A phenylalanine on a strand of protein E6, from Dyoomikronpapillomavirus 1, marks a site where greasy side chains lie alongside a serine and a glutamate. Here we follow a 78-residue minibinder as its face toward that site is altered. Every structure and outcome below is computed, with no binding measurement behind it.

Target sequence: MDFPTSIEGLCSELGIVAWHLQLNCIFCTCHLDIGDLCAFMHNGLKLKWIKSFPYAACHRCTLLQARVLAWRHQTRAAYAVTVEEDCGQPLGNIQIRCVVCTAILRPEDKLRHREHHRRFILAAGYWRGRCGHCWNTAL

Starting binder: NPAFFLGFSKADKKFFEALVDKLFGEDFEPTVETIKELIRQIISNPNLSPDMKRFAILVLKFNFPDLFAKVVEELLSQ

In silico complex, binder last:
């Protein structure tokens, strides 16, 4: 049986509210403050369970880890047609995260890549792109 | 430094570490009777915070879902 992977799901199981949940970052071991919890939930990030104990990621480490993926684990860059062929699905059905901020791309973000002929990047086995906020952010 | 979850006390953390060690130990046999006894021990332990009791029950539920369901079914029956 799988433990809840969202903060919302964990709070539901425990019968508590999110700001009472005291989680530590799996990378730096620091406590997540309310801003970190909000960012984690907003980006749809998943709790990591180690020996039945849950860990999250603070916002600073989330952004740092995203940069590491882009710099050290990128293997390909490809246009949307190739991404669809690789995944065997239409682009709208492929979950893609922003390479900068980790947010899940909305349909309009994916369309922007087609319209501007901007490639997605493959990093650690997952395709990444740019959300609207990070469209012009340098890596 | 050990991470604090839900404001757990030192006693709560010691209990949780012992519980995990037991559940993943080679000598633990998960059965309806062993899970039921663990639940009884958790609920009756005066040194555990209410939050730790809820968390420990959740840990049993998700590690042993079929056994936990049978224990709950027994407790709800006569």
């Amino acid at each position: 049986m799988d433990f809840p992977t969202s903060i919302e799901g964990l709070c539901s199981e425990l019968g508590i509210v999110a700001w009472h949940l005291q989680l530590n970052c799996i990378f730096c071991t620091c406590h997540l403050d309310i801003g970190d919890l909000c960012a984690f939930m907003h980006n749809g990030l998943k709790l990591k369970w180690i020996k039945s104990f849950p860990y999250a990621a603070c916002h600073r480490c989330t952004l740092l880890q995203a940069r590491v993926l882009a710099w050290r684990h990128q293997t390909r860059a490809a246009y949307a047609v190739t991404v669809e062929e690789d995944c065997g699905q239409p682009l709208g059905n492929i979950q893609i995260r922003c390479v900068v901020c980790t947010a899940i791309l909305r349909p309009e973000d994916k369309l922007r890549h087609r319209e501007h002929h901007r490639r997605f990047i493959l990093a650690a086995g997952y395709w990444r792109g740019r959300c609207g906020h990070c469209w012009n952010t340098a890596l | 430094n050990p991470a604090f979850f839900l404001g757990f006390s030192k006693a709560d953390k010691k209990f949780f570490e012992a519980l995990v060690d037991k559940l993943f130990g080679e000598d633990f046999e998960p059965t309806v009777e062993t899970i039921k006894e663990l639940i009884r021990q958790i609920i009756s332990n005066p040194n555990l915070s209410p939050d730790m009791k809820r968390f420990a029950i959740l840990v049993l539920k998700f590690n042993f879902p079929d056994l936990f369901a049978k224990v709950v079914e027994e407790l709800l029956s006569q």

That phenylalanine is the target's F53. The binder meets it with F5 from an opening loop, F16 from helix 1 and F55 from helix 3. Each mutant carries changes chosen by a script and is compared with the template, the best design so far.

## Mutant 1

Binder F5 nestles among target L10, L14, L21, L23, F53 and P54, while binder F4 and R54 only graze E6. What does F4A+F5L+R54F do?

Prediction: Binding is much weaker, with no reliable placement. Leucine may fill the hydrophobic patch less well, though the other changes could share the blame.

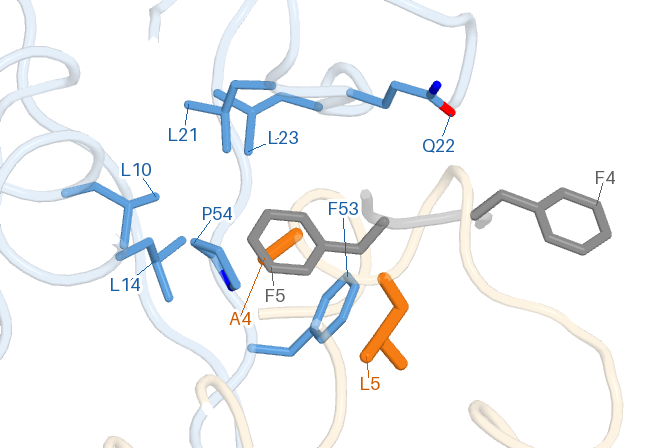
F5L and F4A, laid onto the template's pose near target L14, L21 and F53, with old side chains gray, new ones orange and target residues blue. Here and below, any dashes link polar atoms that lie close in one sampled model; the text counts only contacts that most of the models share.

## Mutant 2

Next to binder F5, L6 rests on target I16 and L21. On helix 3, L58 covers target F3, E13 and L14. How does F5L+L6Q+L58T fare?

Prediction: Far weaker binding is expected, and the binder finds no convincing position. Putting polar groups in place of two leucines probably removes useful hydrophobic contact.

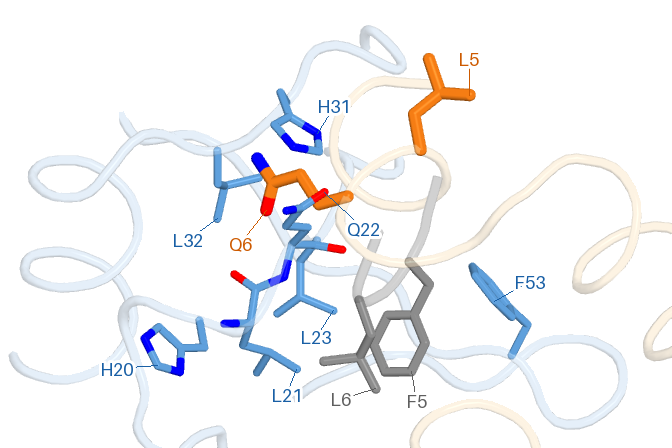
F5L and L6Q, overlaid on the template's pose beside target L21, Q22 and L23.

## Mutant 3

Binder A3 brushes target N24, and the binder's G7 backbone hydrogen-bonds to target Q22. On helix 1, F24 just reaches target K51 and S52. What about A3R+G7N+F24Y?

Prediction: Binding is stronger, and this becomes the template. Binder Y24 lies against target K51 and hydrogen-bonds to target S52, backbone included. The binder's R3 backbone bonds to target N24, while binder N7 only skims target Q22. The added tyrosine hydroxyl is a plausible contributor, but it is not tested alone.

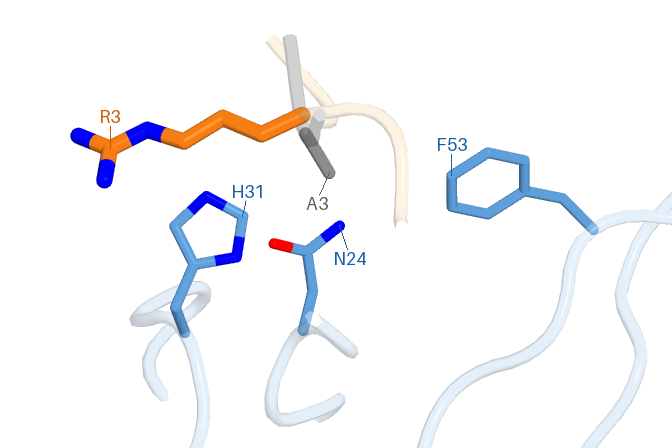
A3R beside target N24, H31 and F53.

## Mutant 4

Binder F5 now contacts target L14, L23, F53 and P54 and pairs backbones with target Q22. On helix 3, K61 forms a salt bridge with target E13. What follows from F5K+K61L?

Prediction: Binding weakens sharply, leaving no trustworthy pose. A charge among greasy residues and the removal of an ion pair could both be costly.

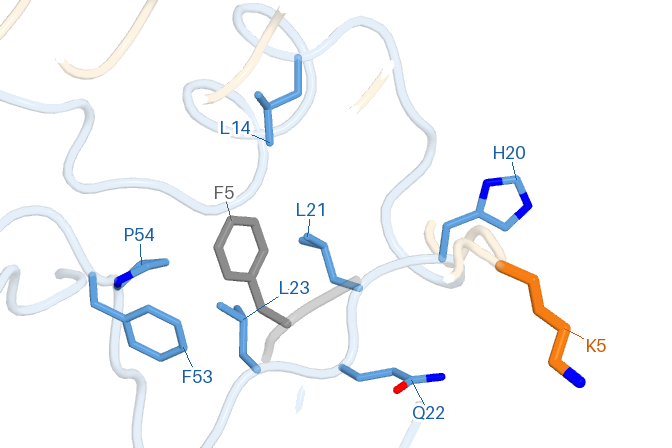
F5K, superimposed on the template's pose near target L14, L23 and F53.

## Mutant 5

Binder V20, on helix 1, touches target K51, and binder F55 leans on target L14 and W49. What if both change along with the loop, in F5T+V20A+F55W?

Prediction: Much weaker binding results, without a dependable placement. Threonine and alanine may leave gaps, while tryptophan may crowd its neighbours.

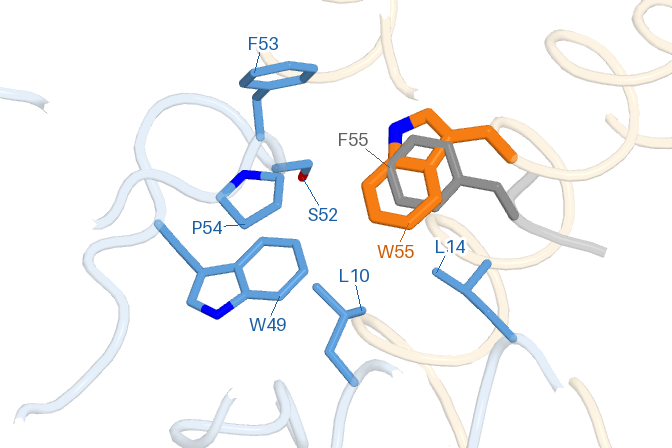
F55W among target L14, W49 and F53.

## Mutant 6

Binder F5 and L58 both touch target L14. How does the site take F5Y+L58N?

Prediction: Binding is far weaker and the pose uncertain. Tyrosine keeps the ring, but both changes bring polar groups toward a leucine, where they would likely lose water without gaining a partner.

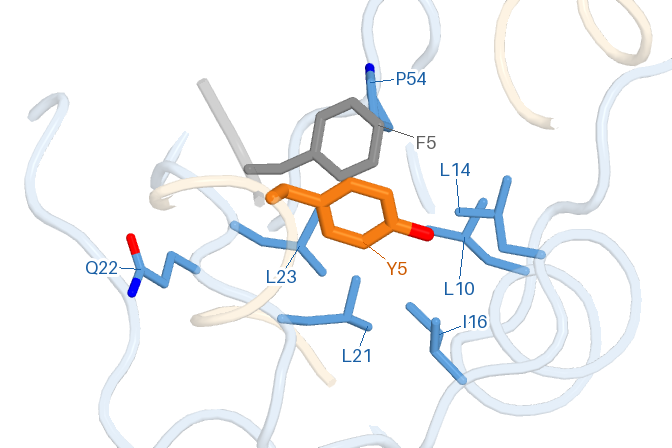
F5Y, set onto the template's pose near target L10, L14 and L21.

## Mutant 7

Binder F4 and F16 both contact target F53, with the latter also meeting target S52. On helix 3, N63 touches target F3 and hydrogen-bonds to that serine. What comes of F4A+F16K+N63E?

Prediction: The mutant binds much more weakly. Binder E63 keeps its predecessor's contacts and K16 still reaches target F53, but binder positions 4 and 5 both lose that ring. Thinner hydrophobic cover, with new charges nearby, may be responsible.

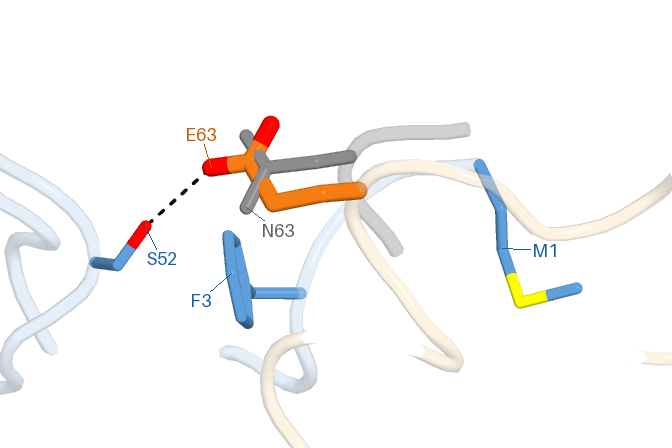
N63E with target M1, F3 and S52.

## Mutant 8

Between them, binder F55 and L58 span target F3, E13, L14 and W49. What happens with F55D+L58M?

Prediction: Binding is weaker, and the binder sits differently. Its D55 forms a salt bridge with target R60 and touches target L64, while its M58 meets target C28. Aspartate probably suits the original greasy surface poorly, and the new contacts apparently do not compensate.

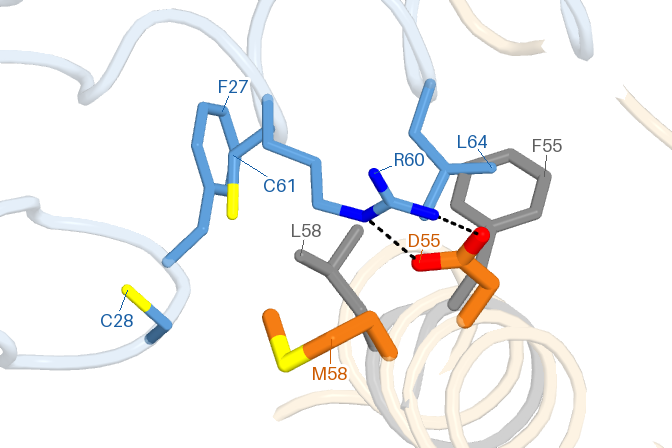
L58M and F55D near target C28, R60 and L64, with the old binder laid onto the new pose.

## Mutant 9

Binder R3 bonds through its backbone to target N24, binder F4 rests on target F53, and binder Y24 bonds to target S52. How does R3K+F4L+Y24F compare?

Prediction: Binding comes out far weaker. Binder L4 still touches target F53 and binder F24 retains target K51, but the hydrogen bonds from positions 3 and 24 vanish. This fits a useful role for the tyrosine hydroxyl without isolating it.

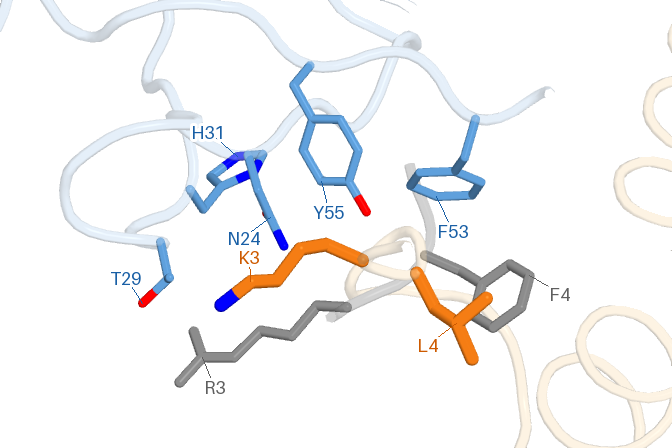
F4L and R3K near target N24, T29 and F53.

## Mutant 10

Binder L6 contacts target I16, H20 and L21, and binder F16 covers target S52 and F53. On helix 3, F62 lies over target D2, F3, P4 and E13. What does L6I+F16H+F62R bring?

Prediction: Weaker binding. Binder R62 gains a salt bridge to target E13 and a hydrogen bond to the target's D2 backbone. However, binder I6 keeps only target I16, binder H16 hardly reaches E6, and binder P65 leaves target M1. The lost packing seems to outweigh the polar gains.

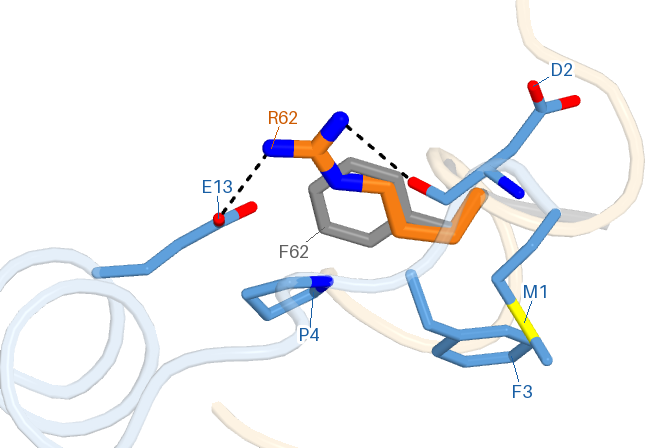
F62R beside target D2, F3, P4 and E13.

## Mutant 11

Helix 3 sets F55 against target L14 and W49, and F62 against the target's N-terminal loop. What is the effect of F55L+F62I?

Prediction: Binding becomes much weaker, and no pose is credible. Both replacements are hydrophobic, which suggests that size or a flat ring matters at one or both positions.

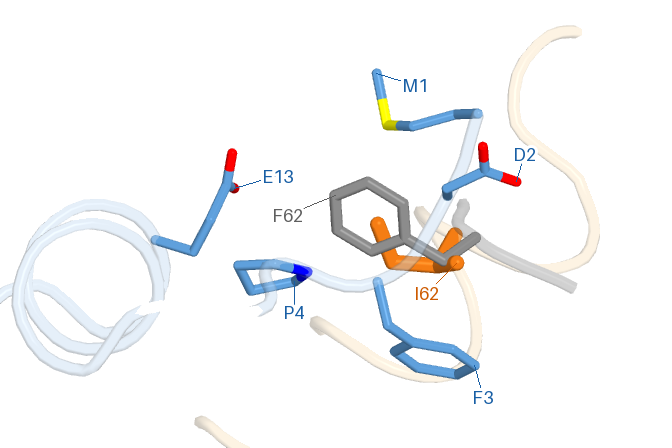
F62I near target F3, P4 and E13.

## Mutant 12

Binder F4 and F16 share the target's F53. What if both rings grow, in F4Y+F16W?

Prediction: Binding is about the same, so the template stays. Both new rings keep the old contacts, and binder F55 adds target P54. There appears to be room for larger aromatics, but little reward.

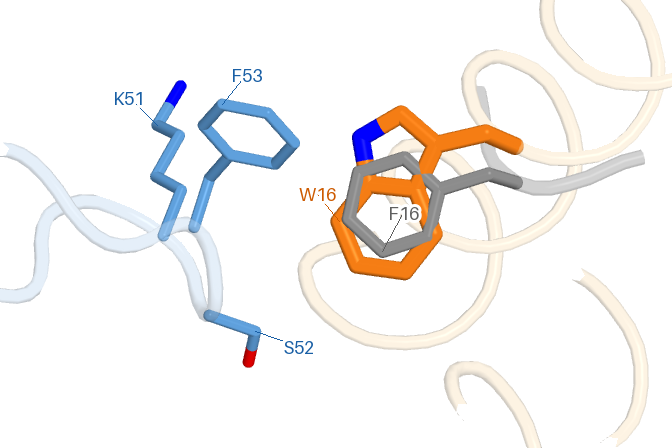
F16W alongside target K51, S52 and F53.

## Mutant 13

Binder F16 sits over target S52 and F53, and binder F55 over target L14 and W49. Where does F16M+F55V lead?

Prediction: Far weaker binding, with the placement unresolved. Short, branched valine may not span the gap between the target's helix and strand, and methionine offers no flat face.

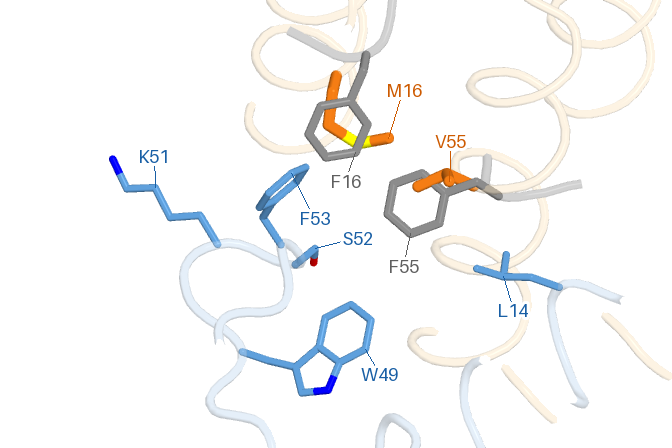
F55V and F16M with target L14, W49 and F53.

## Mutant 14

Binder F5 reaches target L14, L23, F53 and P54, binder L6 meets target I16, H20 and L21, and binder V20 touches target K51. How about F5V+L6F+V20I?

Prediction: Binding is essentially unchanged, and the template is kept. Binder V5 contacts target L21, binder F6 takes up target L21, F53 and P54, and binder I20 stays on target K51. The new ring seems to stand in for the one lost next door.

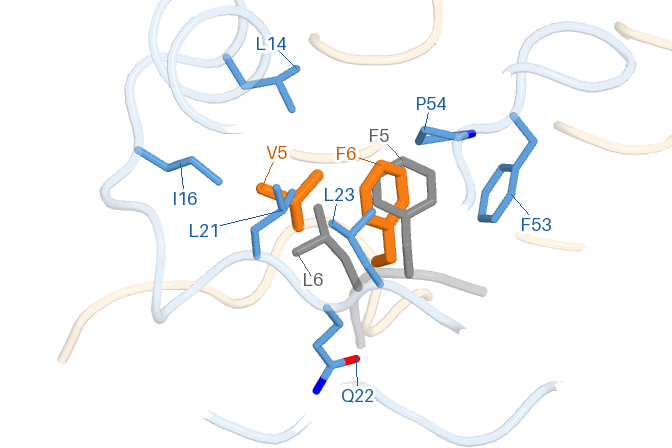
F5V and L6F near target L21, F53 and P54, with the old binder overlaid on the new pose.

## Mutant 15

The binder's R3 backbone bonds to target N24, and its K61 pairs with target E13. What does R3Q+K61R do?

Prediction: The mutant binds more weakly. Both interactions survive with the new residues, so the contacts do not explain the loss.

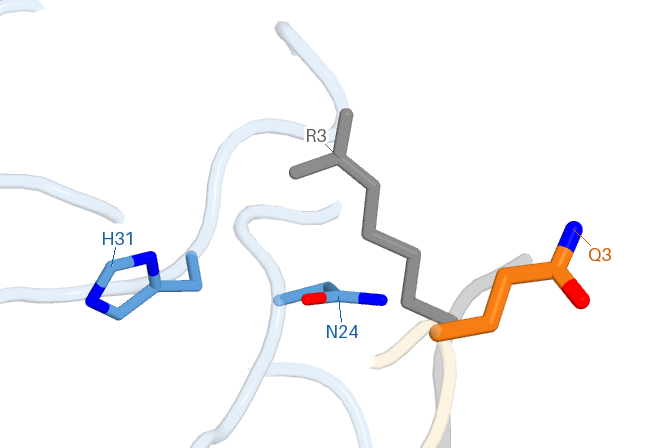
R3Q next to target N24 and H31.

## Mutant 16

Target L14 is covered by binder F5 and L58 and grazed by binder R54. What results from F5V+R54L+L58E?

Prediction: Binding is much weaker, with no reliable pose. Binder V5 has no replacement ring at position 6 this time, and the new glutamate may be repelled by target E13.

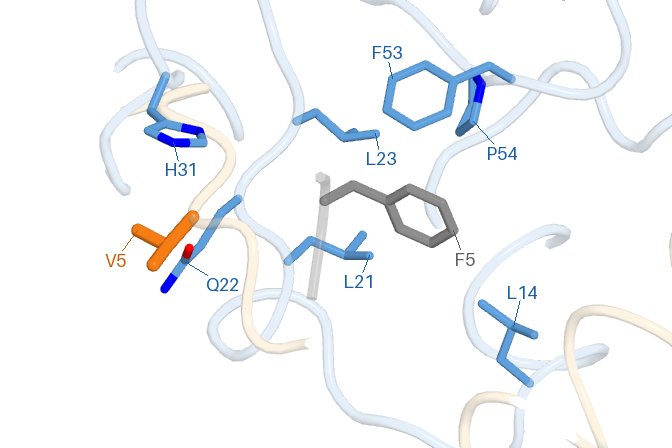
F5V, placed onto the template's pose among target L14, L23 and F53.

## Mutant 17

Binder F4 touches target F53, binder N7 skims target Q22, and binder F55 bridges target L14 and W49. How does F4I+N7M+F55H fare?

Prediction: Binding weakens greatly, and the binder cannot be placed with confidence. Histidine may be too small and polar for position 55, although the loop changes cloud that reading.

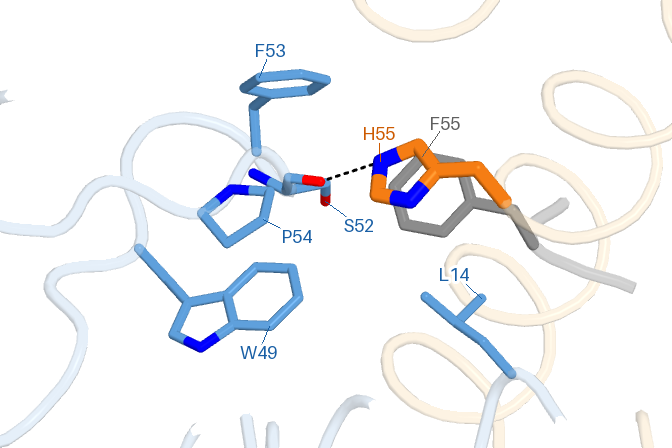
F55H near target L14, W49 and P54.

## Mutant 18

Binder L58 lies against target F3, E13 and L14, while its helix neighbour V59 touches target S52. What about L58E+V59I?

Prediction: Far weaker binding is computed, without a settled pose. Isoleucine adds just one carbon, so the likelier culprit is an acid placed beside the target's glutamate and two hydrophobic residues.

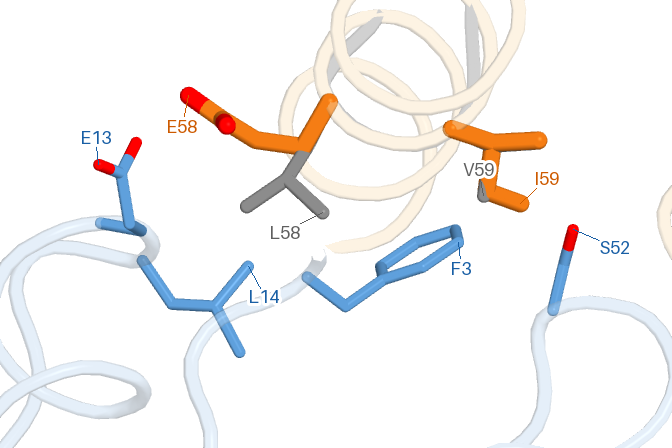
L58E and V59I, laid onto the template's pose by target F3, E13, L14 and S52.

## Mutant 19

Binder F4 rests on target F53, and binder F62 covers target D2, F3, P4 and E13. What happens with F4K+F62Y?

Prediction: Binding is stronger, and both changes are kept. Binder Y62 retains the ring's contacts, adds target M1 and hydrogen-bonds to target E13. The loop also resettles: binder K4 meets target Q22, and binder L6 picks up target F53. Binder F5 trades target L23 and F53 for I16 and a backbone bond to H20. The hydroxyl, the loop's new fit or both could account for the gain.

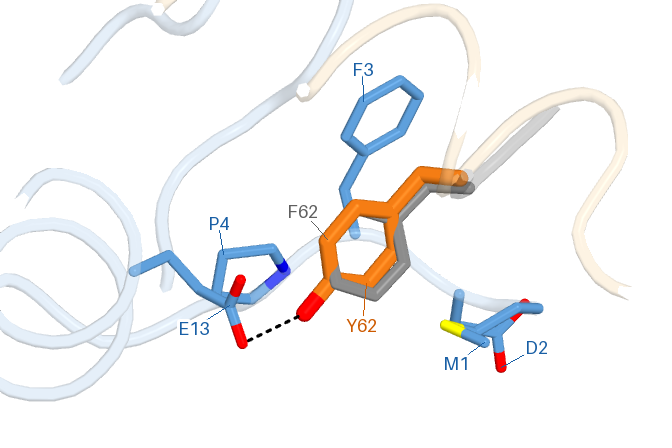
F62Y with target M1, D2, F3, P4 and E13.

## What this target wants

The best design is mutant 19, which carries A3R+F4K+G7N+F24Y+F62Y relative to the start. Its predicted binding is far stronger than the starting binder's, and its interface is modelled with confidence.

Final binder: NPRKFLNFSKADKKFFEALVDKLYGEDFEPTVETIKELIRQIISNPNLSPDMKRFAILVLKYNFPDLFAKVVEELLSQ

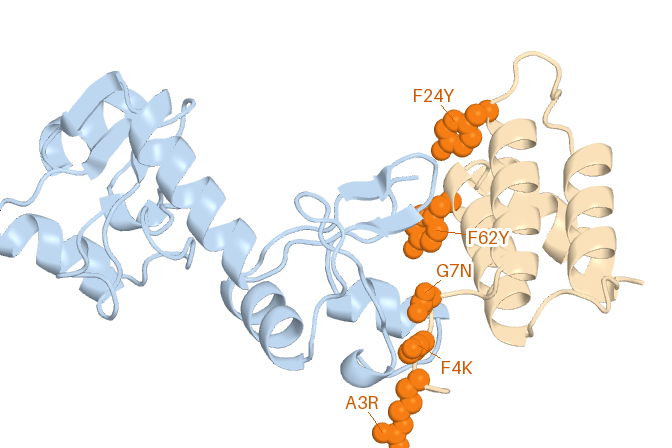
The whole final complex, with the target pale blue, the binder pale orange and side chains that differ from the start as orange spheres.

The predictions favor a hydrophobic core edged with hydrogen-bonding rings, though every mutant combines changes and the role of each position is inferred. On the binder's helix 3, they favor phenylalanine at 55, against target W49, F53 and P54, and leucine at 58, against target F3, E13 and L14. Every mutant altering either is predicted to bind more weakly. The binder's loop appears to need a phenylalanine at 5, or at 6 in its place, while position 4 can do without a ring.

Around that core, the models prefer an aromatic at binder position 16, tyrosine at 24 to bond with target S52, and tyrosine at 62 to bond with target E13. The best design also keeps its K61 and N63 as polar partners for that glutamate and serine.

The changes to avoid are those that shrink the core or put polar or charged groups at binder positions 5, 55 and 58, particularly an acid near target E13. New polar contacts accompany stronger predicted binding when the hydrophobic core is preserved.